# Side-chain edits in a minibinder for the ribonuclease P protein

The target is the ribonuclease P protein component from Gammaproteobacteria.

Target sequence: MTSYTFTRELRLLTPAQFKSVFSNPIKASSAEITLLAIPNSEQHPRLGLTVAKRYVKRANQRNRIKRVIRDSFRLNQHNIPHLDIVVLVRNGVMEMENAELNKLIEKLWRKLSRRYNG

Starting binder sequence: SPEKEIAEVIKEMRNALKTGSFSVTYTKADGEVKKESADISDSKESFIKAGKNVLIDQFAYAYQLGNEDLFDEVGDVLADFLDLQ

Co-folded model of the target and the binder:
Amino acid sequence: MTSYTFTRELRLLTPAQFKSVFSNPIKASSAEITLLAIPNSEQHPRLGLTVAKRYVKRANQRNRIKRVIRDSFRLNQHNIPHLDIVVLVRNGVMEMENAELNKLIEKLWRKLSRRYNG
Amino acid sequence: SPEKEIAEVIKEMRNALKTGSFSVTYTKADGEVKKESADISDSKESFIKAGKNVLIDQFAYAYQLGNEDLFDEVGDVLADFLDLQ
């Protein structure tokens, strides 16, 4: 049975894991969101999130954005290539409704997959 | 405090995106003190690489401290440096 749970193994957990992503990443982006990724040796993708206070000043909005993106990742975990992925949220994201944000991030998962060629 | 030190490096690196140059001394997560400098007029590639080195080190340090706001702020400046490529 295929699991869609957002388990601890699906998260980037160490400074070294984040540092590796930033060295020479594959990039997929829109005006509002940048994805950076490198291939991993796991049996699943892994996710790290950043939402800078500069773009999203209210804590409840930062938490909302993180939740929408984590839920999308969790539900798409078996269709995303085995990449370590860092999400960098940029200007304009706070004004997006949840449905709009979800459409954008799902488009970006597909764009990242095309760039990886997997 | 390490949080204030990281915040000052963030400020310096944001200024570097405007001026095209920086010279910073900073502390890594393991306690090592490093010095990095670059000027975009000398080499855009070297400026981007040196800036990434500083910000990756500070990203790791902010993460180790458990300071989510600083972690996110360093990531934002790092994204700006990556956008120069």

All structures and binding outcomes here are computed, and none has been measured.

## 1. A50->K

Q: Does the A50->K variant show enhanced predicted affinity over the starting design, our initial reference?

A: No, comparable. Binder position 50, in helix 2, makes no lasting contact with the target as either alanine or lysine, so the added charge presumably has little to act on. The reference stays.

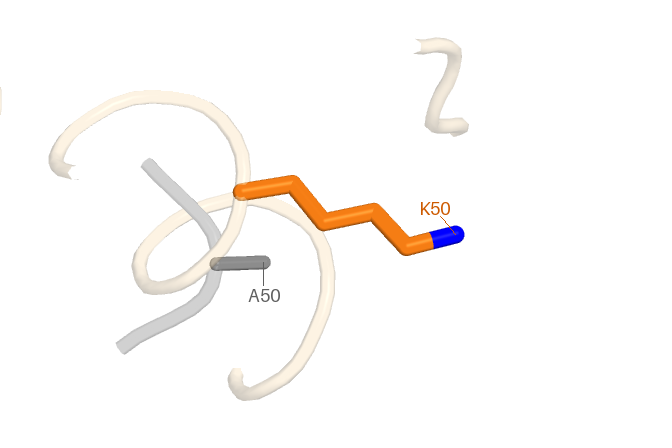
Binder edit A50->K, with the old side chain gray and the new one orange; target residues, blue in close-ups, are too distant to appear here. Only one of the repeated predictions is pictured each time, with dashes for its possible hydrogen bonds; the text goes by what most predictions agree on, which may be fewer bonds.

## 2. D72->I

Q: Judge the D72->I variant: does predicted binding to the target drop?

A: Yes, it drops. The binder's D72, in helix 3, rests against target T50 and V51, hydrogen-bonds to the V51 backbone and forms a salt bridge with K66. Isoleucine touches target T50 and A52 but can make neither polar bond, which probably explains the decline. Binder I56, D57 and F59 also lose contacts. Aspartate stays.

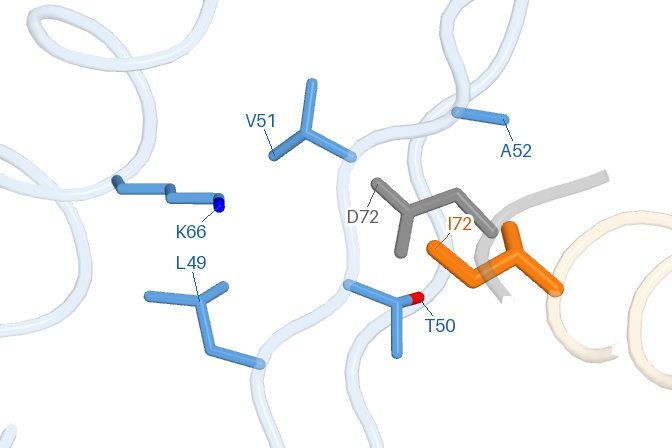
Binder edit D72->I beside target T50, V51, A52 and K66.

## 3. D69->E

Q: What's D69->E likely to do to binding?

A: Likely nothing. The longer acid in helix 3 trades a salt bridge with target R62 for one with K53, while binder A79 comes to rest on target L88. One basic partner seems about as useful as the other, and the edit is not kept.

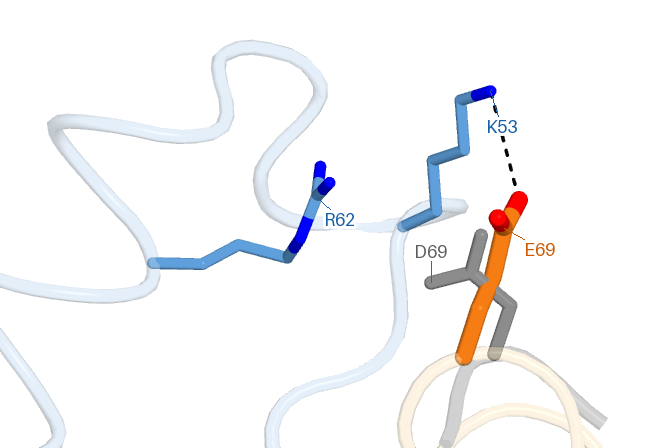
Binder edit D69->E with target K53 and R62.

## 4. D76->R

Q: Does the D76->R variant show enhanced computed affinity over the reference?

A: No, comparable. In helix 3, D76 pairs with target R54 and R90, lies against A52 and Y55, and hydrogen-bonds to Y55. Arginine gives up the salt bridges and brings a positive charge near target R90, yet it lies along Y55 and R90 and bonds to the V89 backbone. Binder A79 also meets target L88. The gains may offset the losses, and the reference stands.

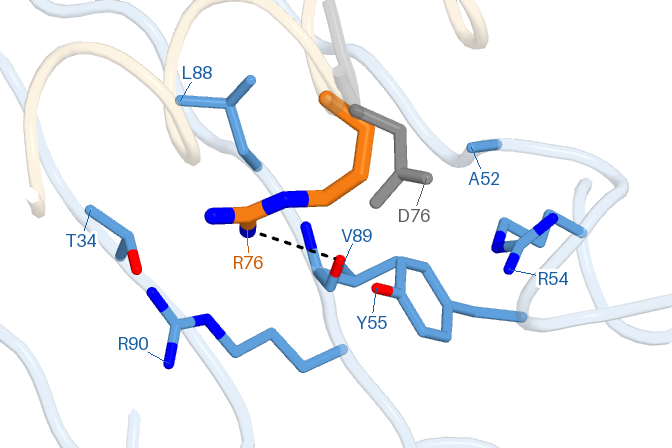
Binder edit D76->R among target A52, R54, Y55, V89 and R90.

## 5. D69->Q

Q: Judge the D69->Q variant: does modelled binding drop?

A: No, it holds steady. Neutral glutamine loses the salt bridge with target R62 and only grazes K53. Together with the glutamate variant, this suggests that a charge at binder position 69 contributes little. D69 remains.

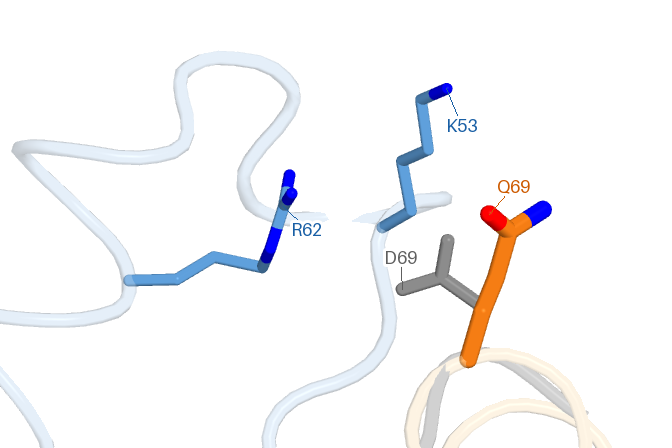
Binder edit D69->Q with target K53 and R62.

## 6. Y63->M

Q: What's Y63->M likely to do to binding?

A: Likely enhance it. The helix 2 tyrosine covers target L13, T14, P15 and F18 and hydrogen-bonds to the L13 backbone. Methionine lets go of L13 but keeps the rest, and its flexible, nonpolar chain may fit this largely hydrophobic patch more comfortably than a rigid ring. Elsewhere, binder A79 meets target L88, and binder D57 loses its salt bridge with target K19. This variant becomes the reference.

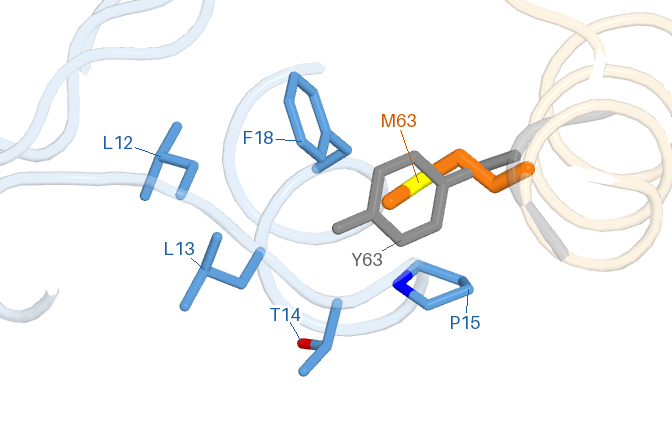
Binder edit Y63->M beside target L13, T14, P15 and F18.

## 7. F59->V

Q: Does the F59->V variant show enhanced predicted affinity over the reference?

A: Yes, enhanced. From helix 2, phenylalanine reaches target F18, F22 and T50, whereas valine reaches only F22. Binder K52 now leans on target S23, and binder D80 loses its salt bridge with target R54. These contacts do not readily explain the gain, though less bulk might let the helix settle better. V59 joins M63 in the reference.

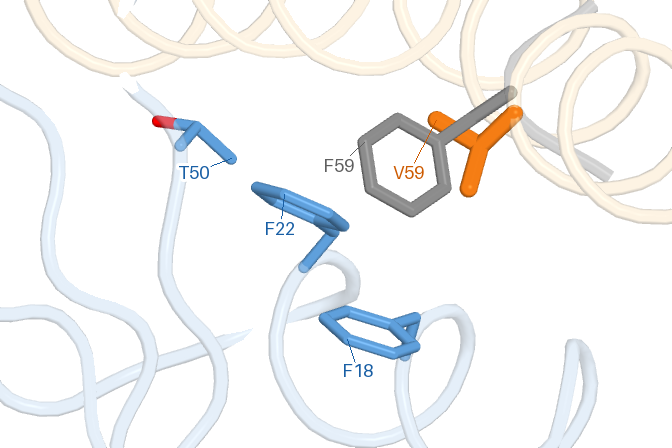
Binder edit F59->V with target F18, F22 and T50.

## 8. D80->P

Q: Judge the D80->P variant: is binding expected to drop?

A: Yes, it drops. The salt bridge from binder D80 to target R90 gives way to a glancing contact, and binder D76 loses its own bridge to that arginine. Proline also lacks a backbone amide hydrogen and may distort helix 3, so either charge or shape could be responsible. Binder R14 gains contact with target R54, apparently without making up the difference. D80 stays.

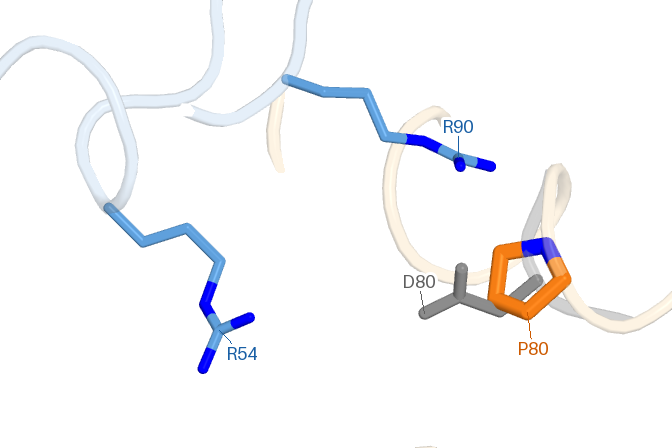
Binder edit D80->P near target R54 and R90.

## 9. E68->D

Q: What's E68->D likely to do to binding?

A: Likely nothing. The helix 3 glutamate forms a salt bridge with target K66, while aspartate, one carbon shorter, finds no consistent partner. The bridge appears dispensable, as ion pairs often are where water competes for the charges. The reference keeps E68.

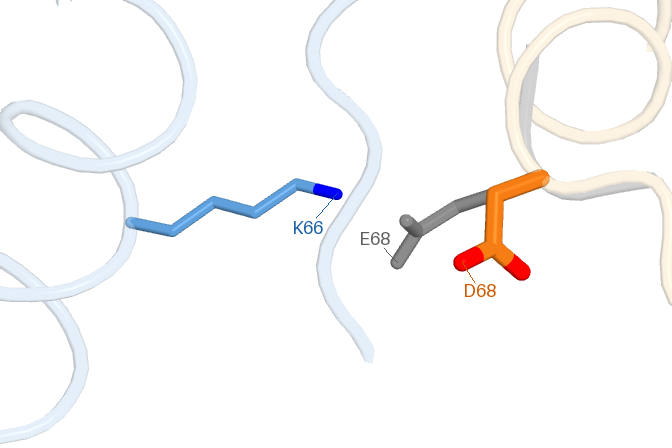
Binder edit E68->D with target K66.

## 10. F71->R

Q: Does the F71->R variant show enhanced modelled affinity over the reference?

A: Yes, enhanced. The helix 3 phenylalanine sits against target F18 and T50. Arginine gives up T50, keeps F18 and adds a hydrogen bond to the target's L49 backbone. Its advantage plausibly comes from combining a surface that suits an aromatic ring with a tip that donates hydrogen bonds. Binder R14 also gains contact with target R54, while binder A60 leaves target P15. R71 is carried forward.

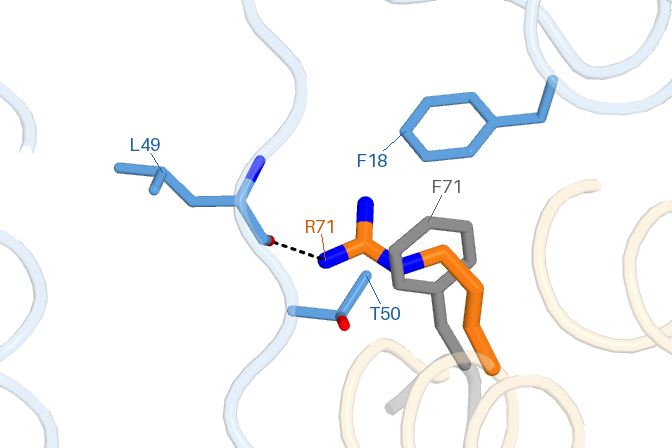
Binder edit F71->R beside target F18, L49 and T50.

## 11. R14->E

Q: Judge the R14->E variant: does computed binding drop?

A: Yes, it drops. Binder R14, in helix 1, lies against target R54 despite their shared positive charge. Glutamate replaces that packing with a salt bridge, which would ordinarily look favorable, so the contacts leave this result unexplained. The reference retains R14.

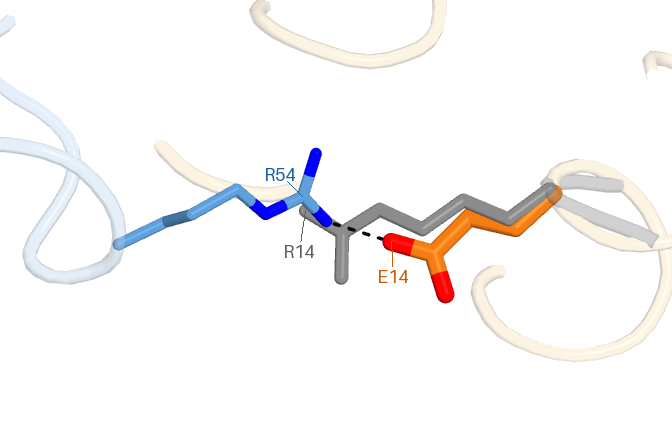
Binder edit R14->E with target R54.

## 12. S23->D

Q: What's the binder edit S23->D likely to do to binding?

A: Likely nothing. At this position in strand 1, neither serine nor aspartate keeps hold of the target. The binding site is rich in basic residues, but the new acid is presumably too remote to benefit. The edit is set aside.

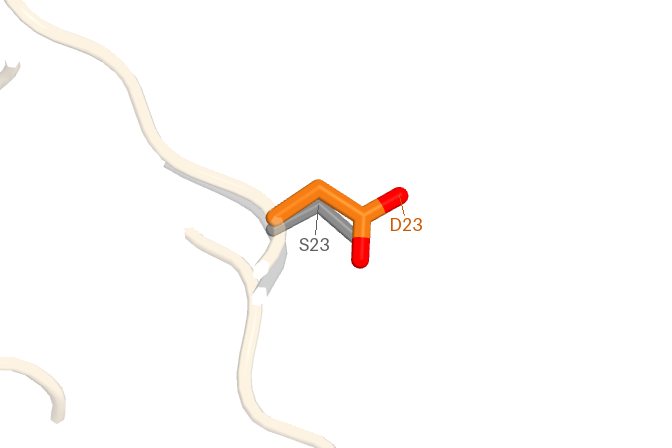
Binder edit S23->D, with no target residue near enough to draw.

## 13. D57->H

Q: Does the D57->H variant show enhanced predicted affinity over the reference?

A: No, comparable. D57, in helix 2, lost its salt bridge with target K19 in the Y63->M variant and now merely brushes that lysine. Histidine does the same, so there seems little to gain or lose. D57 remains.

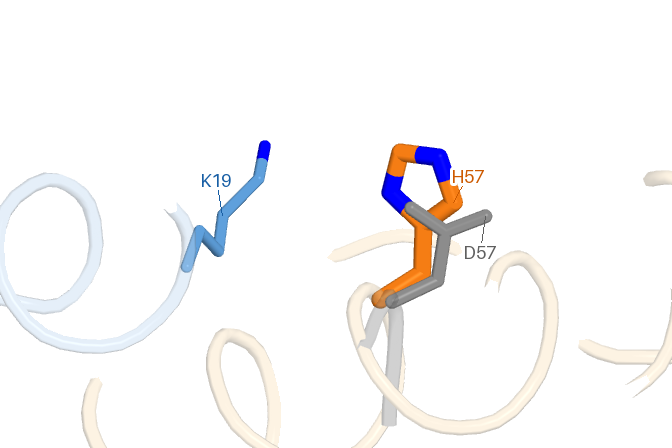
Binder edit D57->H near target K19.

## 14. A60->Q

Q: Judge the A60->Q variant: does modelled binding drop?

A: No, it holds steady. The helix 2 alanine touches target K19, and glutamine extends to P15 as well. There is evidently room for a longer side chain, but the extra contact may only repay the cost of holding it still. The reference is unchanged.

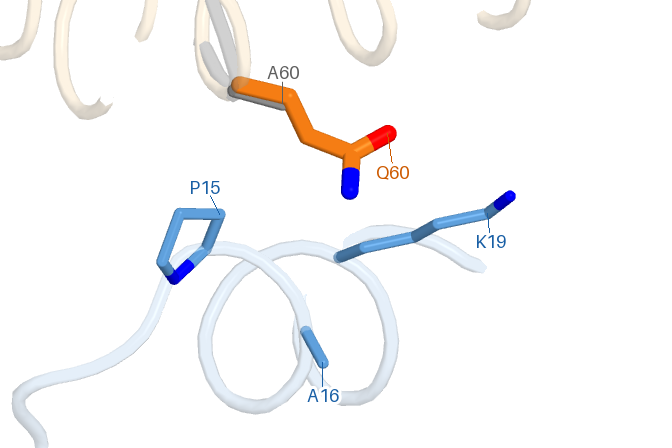
Binder edit A60->Q with target P15, A16 and K19.

## 15. L82->K

Q: What's L82->K likely to do to binding?

A: Likely diminish it, and greatly. In helix 3, leucine nestles against target P25 and L36. Lysine keeps both, reaches target F22 and hydrogen-bonds to its backbone, but placing a charge among these nonpolar residues probably costs much more than that bond returns. Binder K52 also loses its hydrogen bond to target S23, and target R54 exchanges packing with binder R14 for a salt bridge with binder D80. Leucine stays.

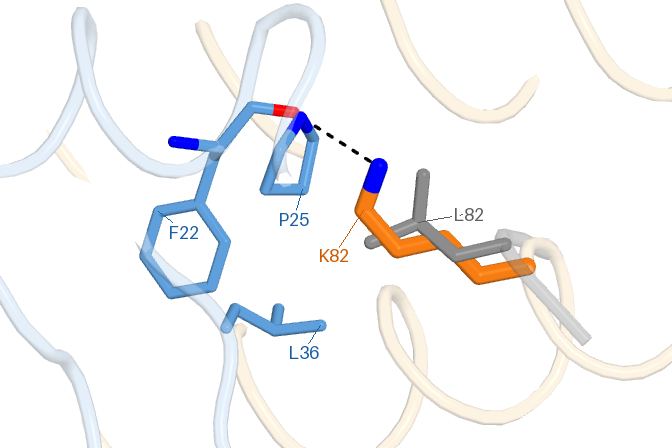
Binder edit L82->K among target F22, P25 and L36.

## 16. R71->K

Q: Does the R71->K variant show enhanced computed affinity over the reference?

A: No, greatly diminished. Lysine preserves the charge and the hydrogen bond to the target's L49 backbone, but loses contact with target F18. Phenylalanine and arginine both reach that ring, which suggests that the hydrogen bond cannot replace this packing. Elsewhere, target A52 shifts its contact from binder D72 to D76, and target R54 again leaves binder R14 and pairs with D80. R71 stays.

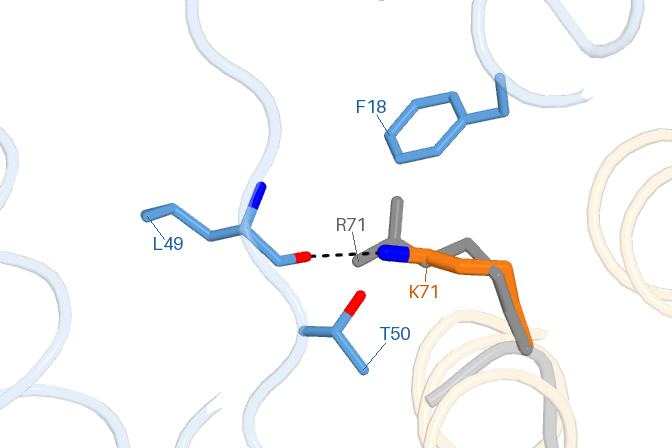
Binder edit R71->K beside target F18, L49 and T50.

## What the target wants from a binder

The best design overall carries Y63->M/F59->V/F71->R and is predicted to bind far better than the start, with a confidently modelled interface.

Final binder sequence: SPEKEIAEVIKEMRNALKTGSFSVTYTKADGEVKKESADISDSKESFIKAGKNVLIDQVAYAMQLGNEDLRDEVGDVLADFLDLQ

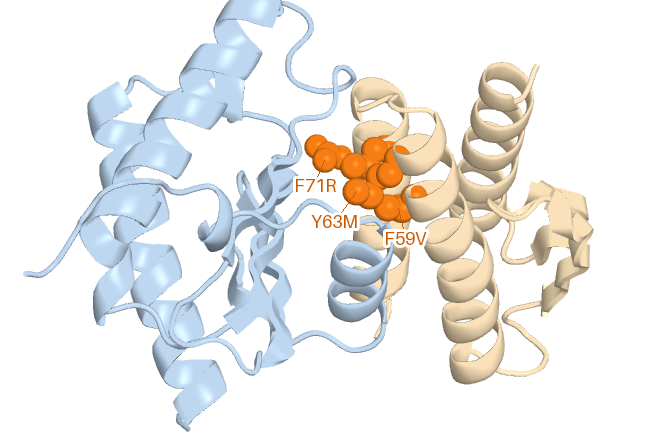
The whole final complex, with the target pale blue, the binder pale orange and the side chains changed by Y63->M/F59->V/F71->R as orange spheres.

The predictions favor moderately sized nonpolar side chains along the target's hydrophobic surface. Methionine at binder position 63 covers target T14, P15 and F18, and valine at 59 meets target F22, each outperforming an aromatic residue. Binder I56 and L78 also rest on target F22, though neither is varied. At binder position 82, leucine suits target P25 and L36 far better than lysine. At 71, arginine is the best of those tried, engaging both target F18 and the L49 backbone.

On the polar side, the predictions favor keeping binder D72, which bonds to the target's V51 backbone, and binder D80, which pairs with target R90. Binder K52, E73 and D83 add polar contacts whose importance is untested. Binder positions 23, 50, 57, 60, 68, 69 and 76 tolerate the edits tried, even where a salt bridge disappears.

The predictions argue against lysine at binder positions 71 and 82 above all, and also against isoleucine at 72, proline at 80 and glutamate at 14. On this basic surface, they favor well-fitted packing and backbone hydrogen bonds over simply adding opposite charges.